# Designing a minibinder against LolD 1

This site on lipoprotein-releasing system ATP-binding protein LolD 1, from Rhodopseudomonas palustris, mixes aromatic and aliphatic side chains with charged groups and exposed backbone. A binder has to cover the oily surface while compensating the polar groups it takes away from water.

Target sequence: MADVLKLDGIRKSYNVGTPVETEVLHGIDLTMQRGDFLALMGPSGSGKSTLLNIIGLLDRPTGGRLLINGEDTGQLSDSALTHLRGHAIGFVFQYHYLISAFTARENVMMPMLVDRGRPDAAMEKRADELLDRVGLSRWRNNSATNMSGGQQQRVAVARALAMDPDLVLADEPTGNLDTKSANDVFELMRQINRERGTTFLLVTHNDDLAERCDRIVRVVDGKIAG

Starting minibinder, 76 residues: MTEEEKHIAELKKLKKQMQDIVKSGIDDEDAFSLESLEKLIIHIEEMIETIEKLSDLHARKIIDEIREIVERVLNQ

Modelled complex:
Amino acid sequence: MADVLKLDGIRKSYNVGTPVETEVLHGIDLTMQRGDFLALMGPSGSGKSTLLNIIGLLDRPTGGRLLINGEDTGQLSDSALTHLRGHAIGFVFQYHYLISAFTARENVMMPMLVDRGRPDAAMEKRADELLDRVGLSRWRNNSATNMSGGQQQRVAVARALAMDPDLVLADEPTGNLDTKSANDVFELMRQINRERGTTFLLVTHNDDLAERCDRIVRVVDGKIAG
Amino acid sequence: MTEEEKHIAELKKLKKQMQDIVKSGIDDEDAFSLESLEKLIIHIEEMIETIEKLSDLHARKIIDEIREIVERVLNQ
């Protein structure tokens, strides 16, 4: 079975071919299997943001290979890469940025609408199932602004799952939440991982949360450390 | 130009394209009614006003998503 994510000697440089050319990633090797729940840590300036953009298929490496389910993304056109990103990778961010004028259901449907265009009953059913999975069935018709921060983040988790992704990239997903809500959202993601086998890459500076993941990977000065 | 400034510039460009679509009154039977586009314009304005809360990854993801919406509506 192919790895969900494989980085093979990933390098990234900026301003290539100029006097100010700078390499930020110096050969990153990282592999994730289906069902992994991995923490990624690293200080400011480590190359972590650059790495996240590459894993998220929002930027291209300058060297090495990035494979999603065995497919070499370096061989894809920009449009094919956009399609792969929309299908293979779900995103959860520190600040949810739900569309305030949309209901919870409409927010969860957004990735499906972007991909397929027209709303239909199957999309609504999918969104309702996901909201049920995150414990928000009763709030599906609520405006995003009529929900607590923890509830809003649960909607964002459901939205990340809309396209049934191979990998969920969660960037500080509990960073704006109080301790109880942060634990509740973390446990929600862990439950989804355990029950559905969804693969998670969790980016966090919180040592307690990182220690509850299957494995911790640290990025320092553009390399994987210890 | 900083990455934040680049994101603001792109969001303003996409906002203008979406405003032009709404003004034209193009009837689109796809995902995005004119009402939904108006709500998205407000959302973009909110993001610009709070740009410091968006990580670079987040900004890139949203910009990409909004660009796809604009392209879908314009190419109908």

The binder meets the target through its second and third helices and nearby loops. Each variant is built on the best design so far, the current lead, and compared with it. All structures and outcomes here are computed rather than measured, so real binding may differ.

1. H43K+L54M+R60K is predicted to be strongly deleterious. On the binder's third helix, Arg60 lies against target Asn53 and Leu58, hydrogen-bonds to the Leu58 backbone and pairs with Asp59. Lysine, lacking the broad guanidinium group, keeps only the salt bridge. Binder Lys43 trades packing on target Tyr97 for a bond to its backbone, while Met54 touches that residue as leucine does. Lost packing may explain the result, but no edit is isolated.

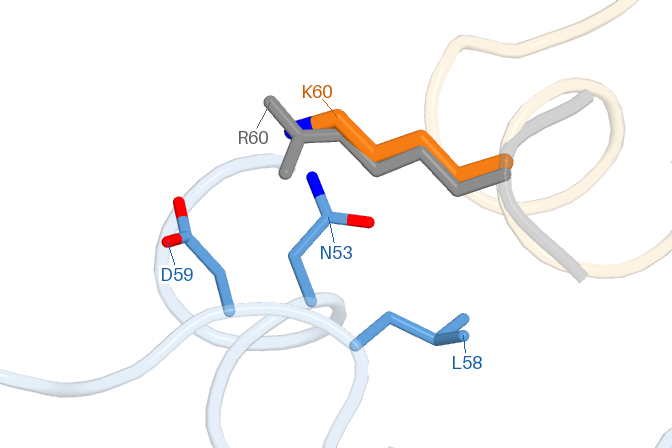
R60K beside target Asn53, Leu58 and Asp59, with the old side chain gray, the new one orange and target residues blue. Dashes in these pictures mark polar contacts in a single prediction; the discussion ignores those that don't recur across predictions.

2. E29P+T50N+K61V is slightly favored by the calculation and becomes the current lead. On the third helix, Lys61 rests on target Phe91 and Phe93, and valine adds target Leu58 to these partners. An uncharged side chain plausibly suits this hydrophobic patch better. Binder Asn50 gives up threonine's hydrogen bonds with target Tyr97, and loop position 29 only grazes target Arg118 before and after.

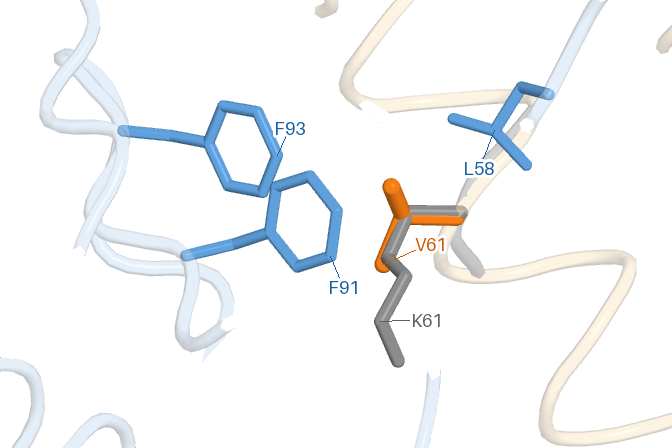
K61V with target Leu58, Phe91 and Phe93.

3. With L57W+H58I, predicted affinity falls sharply. Early in the third helix, Leu57 nestles among target Leu52, Asn53, Leu58 and Phe93. Tryptophan leaves Asn53, reaches Phe91 and Leu169, and hydrogen-bonds to Asp171. Binder Ile58 loses histidine's contact with target Tyr95. Elsewhere, binder His43 and Met47 stop packing on target Tyr97, and binder Asp56 loses its bond to Asn53. The bulky indole may gain its contacts by unseating the rest of the interface, although isoleucine could share the blame.

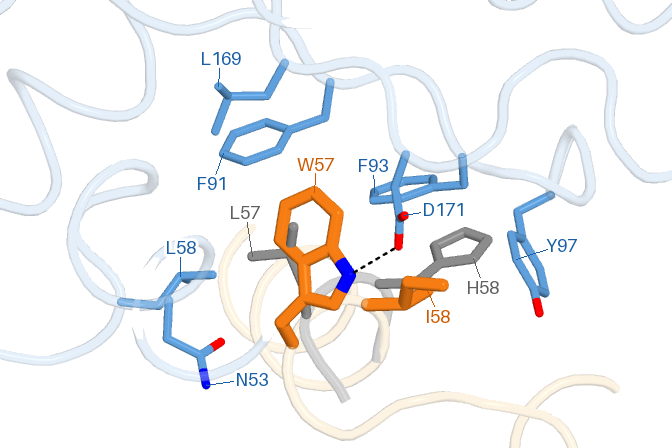
L57W+H58I among target Asn53, Leu58, Phe91, Phe93, Tyr97, Leu169 and Asp171.

4. F32V+M47V is expected to enhance affinity, and both edits are carried forward. In the loop before the second helix, Phe32 covers target Met110 and Leu113, whereas valine sits against Gly117. Neighboring binder Ser33 now meets target Arg118. On the second helix, Val47 retains methionine's packing on target Tyr97 and adds a hydrogen bond to it through the binder backbone. Smaller side chains may let these segments settle more comfortably, though either edit could be responsible.

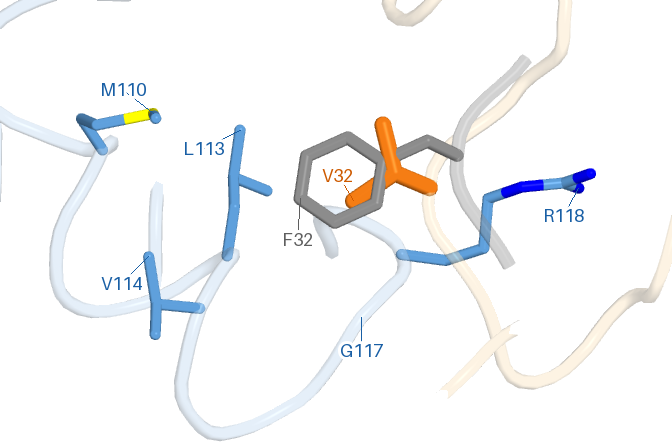
F32V near target Met110, Leu113, Val114, Gly117 and Arg118.

5. D28Y+S33W+N50Y is expected to be a much weaker binder. Trp33 leaves serine's partner, target Arg118, for Met109, Leu113 and Pro119. Binder residues 27, 28 and 31 also release Arg118 while Asp30 takes it up, suggesting that the loop rearranges around the large ring. In the current lead, Asn50 both packs on and hydrogen-bonds to target Tyr97, but tyrosine keeps only the packing. Either disturbance could be costly.

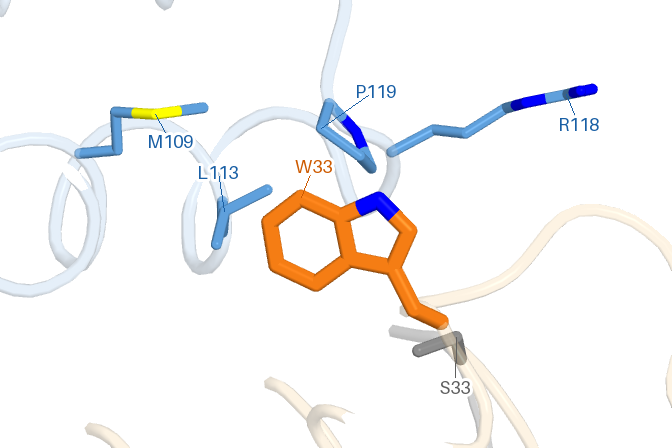
S33W with target Met109, Leu113, Arg118 and Pro119.

6. P29E+H43Y+D56S is slightly disfavored by the calculation. On the second helix, Tyr43 preserves histidine's contacts with target Tyr97 and Ile99 and adds a bond to the Tyr97 backbone. The backbone of binder Glu29 gains a bond to target Arg118. Ser56, however, loses aspartate's hydrogen bond to target Asn53, perhaps because it is too short. That loss may outweigh the gains, even though binder Arg60 now bonds to Asn53.

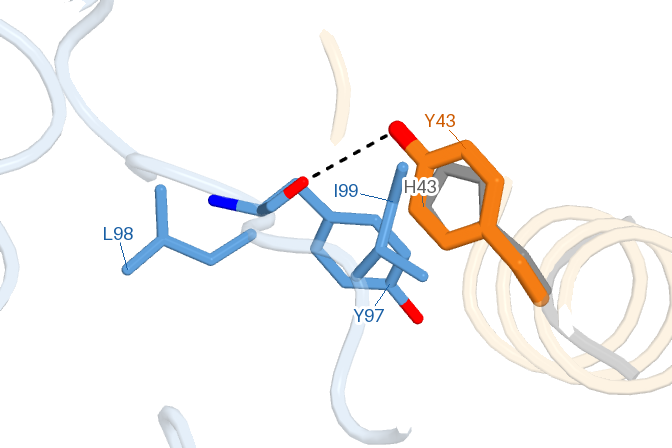
H43Y beside target Tyr97, Leu98 and Ile99.

7. H43Y+H58Q+I66L is predicted to be neutral, so the current lead stays. Tyr43 again bonds to the backbone of target Tyr97. Binder Gln58 remains against target Phe93 and adds a bond to the Tyr95 backbone, while binder position 66 goes from no lasting contact to brushing target Met110. New hydrogen bonds often just replace bonds to water, which may be why these bring no net gain.

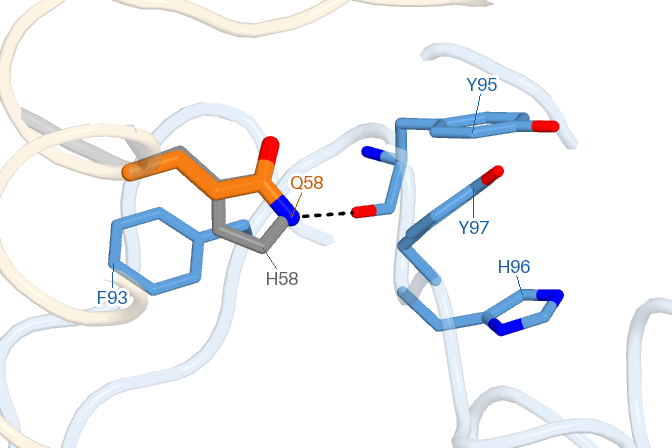
H58Q with target Phe93, Tyr95, His96 and Tyr97.

8. H43F+N50F leaves predicted affinity about the same and is not kept. Phe43 lies on target Tyr97 and Ile99 as histidine does, suggesting that different rings can serve here. Binder Phe50 touches Tyr97 but cannot make asparagine's hydrogen bond. Binder Glu46 loses its bond to that tyrosine and Val47 its packing, while His58 gains contact with it, so the changes may roughly cancel.

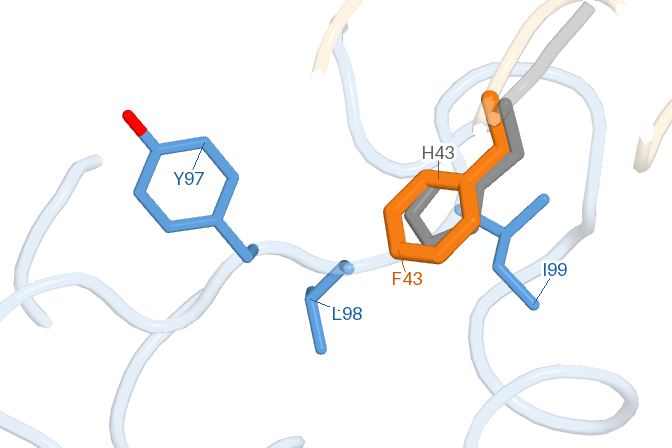
H43F beside target Tyr97, Leu98 and Ile99.

9. L40M+V61L+E68G is neither favored nor disfavored by the calculation, and the current lead stands. Met40 covers target Phe102 and Met110 just as leucine does. Binder Leu61 keeps target Phe91 and Phe93 and extends to Leu58 and Tyr97. Further along the third helix, Gly68 gives up glutamate's packing on target Thr82 and Val114. Glycine also tends to destabilize helices, so a gain at 61 could be masked by a cost at 68.

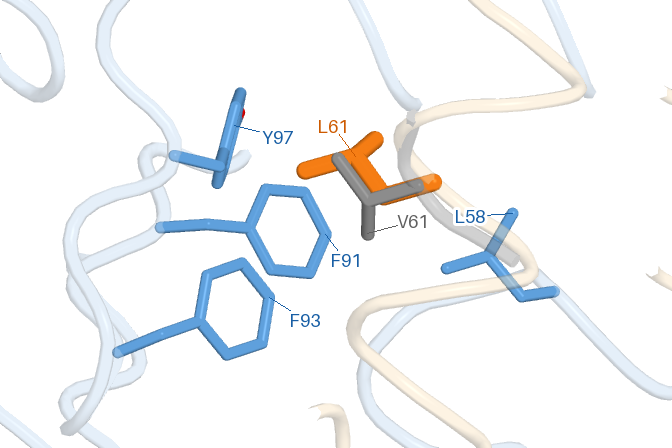
V61L among target Leu58, Phe91, Phe93 and Tyr97.

10. H43F+N50D+S55P is expected to reduce affinity. Phe43 and Asp50 reproduce their predecessors' contacts. In the loop before the third helix, Ser55 skims target Phe93 and Asp171, and proline skims only the latter. These local contacts explain little. A charge against target Tyr97 or a stiffened loop might be unfavorable, and farther away, binder Asp27, Asp28 and Ala31 lose their polar links to target Arg118.

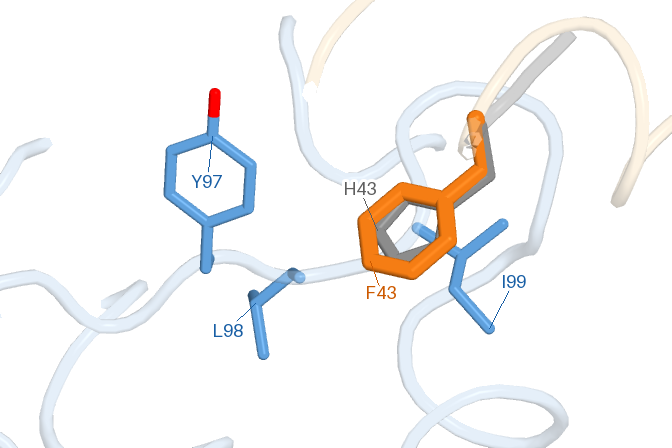
H43F with target Tyr97, Leu98 and Ile99.

11. P29E+H58Q is predicted to be deleterious. Gln58 again keeps target Phe93 and bonds to the Tyr95 backbone. Binder Glu29 loses proline's faint contact with target Arg118, and binder residues 27, 28 and 31 also let go of that arginine. The loop appears to shift, but glutamate does not cause such a release in variant 6, so the cost cannot be pinned on it alone.

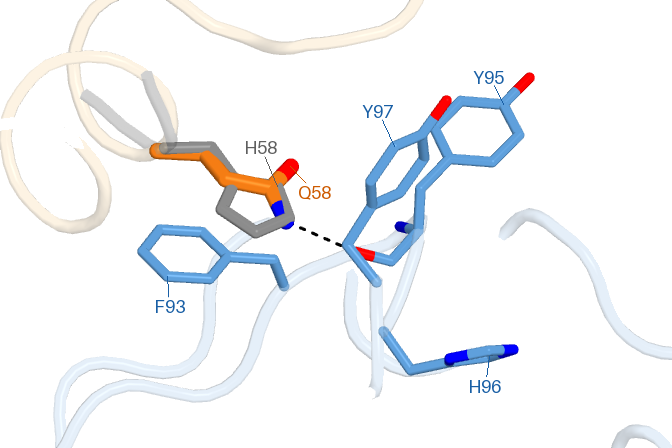
H58Q near target Phe93, Tyr95, His96 and Tyr97.

12. With V32P+H58Q, predicted affinity is essentially unchanged, and neither edit is kept. Pro32 rests on target Gly117 like valine, and binder Gln58 repeats its contacts with target Phe93 and Tyr95. The same loop links to target Arg118 disappear as in variants 10 and 11, this time without a net penalty. Their loss alone is therefore an insufficient explanation for those outcomes.

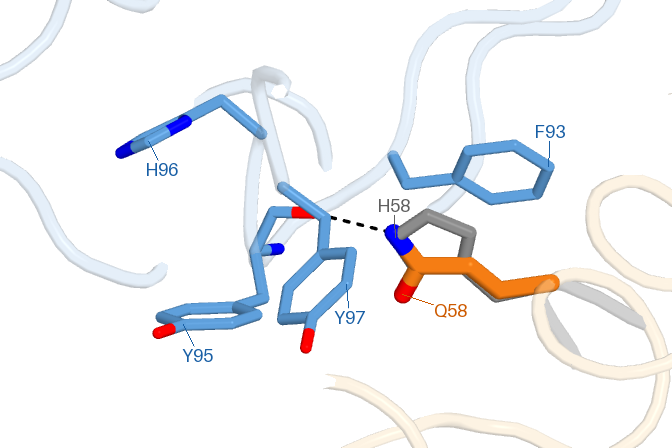
H58Q alongside target Phe93, Tyr95, His96 and Tyr97.

13. D28Y+P29E+E68Q is expected to be a stronger binder and becomes the current lead. Tyr28 keeps aspartate's bond to target Arg118, which is made through the binder backbone, and position 29 still only grazes that arginine. Binder Gln68 lies on target Thr82 and Val114 as glutamate does. Elsewhere, binder Leu40 gains target Ile99 and binder Leu57 gains target Leu169. The edited residues' contacts do not explain the improvement, although a neutral amide may be easier than a carboxylate to bury against Val114.

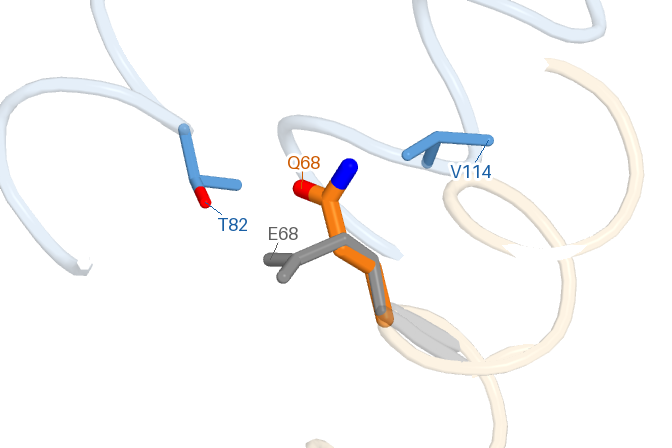
E68Q with target Thr82 and Val114.

14. E29P+V32P+D64S is predicted to be neutral and is not carried forward. Position 29 remains marginal, while Pro32 turns valine's light touches on target Leu113 and Gly117 into firmer packing. On the third helix, Ser64 replaces aspartate's salt bridge to target Arg85 with a hydrogen bond. Either a neutral polar partner suffices there, or the loop packing offsets a loss.

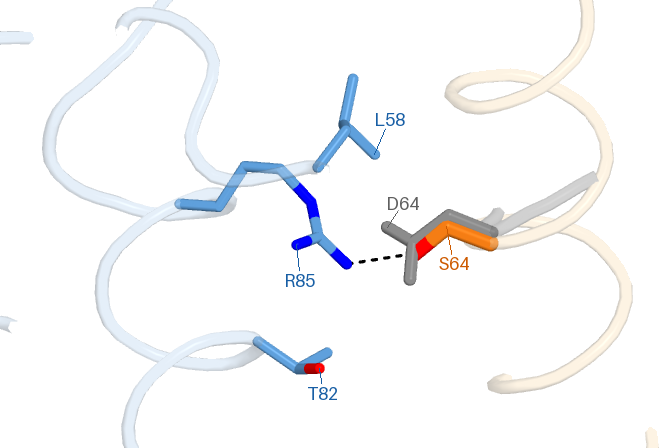
D64S near target Leu58, Thr82 and Arg85.

The best design overall is variant 13, which is predicted to bind far more strongly than the start. It carries D28Y+F32V+M47V+T50N+K61V+E68Q, with position 29 back at its original glutamate.

Final sequence: MTEEEKHIAELKKLKKQMQDIVKSGIDYEDAVSLESLEKLIIHIEEVIENIEKLSDLHARVIIDEIRQIVERVLNQ

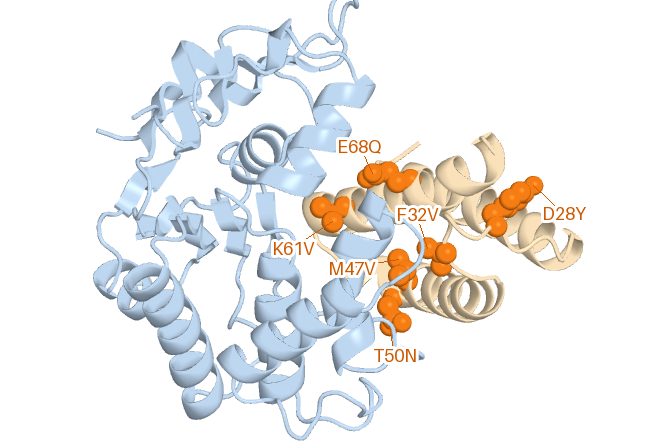
The final complex, with the target pale blue, the binder pale orange and side chains that differ from the start as orange spheres.

Against this target, the predictions favor a third helix that places modest aliphatic side chains, binder Leu57 and Val61, on the patch around target Phe91 and Phe93. Polar partners surround them: binder Asp56 for target Asn53, Arg60 for the target Leu58 backbone, and Asp64 for target Arg85. Binder Glu65, Gln68 and Ile69 cover target Val114.

On the second helix, the favored arrangement surrounds target Tyr97 with a ring at 43, a compact valine at 47 and a neutral, hydrogen-bonding asparagine at 50, while binder Lys39 and Leu40 cover target Phe102. The preceding loop fares best with small side chains at 32 and 33, and engages target Arg118 through Asp27 and its own backbone.

The calculation disfavors variants carrying tryptophan at binder position 33 or 57, lysines at 43 and 60, or Asp50 together with Pro55. Extra hydrogen bonds to the target backbone bring no dependable predicted gain. Because every variant combines edits, these preferences are inferences about single positions and are best supported in the combinations shown.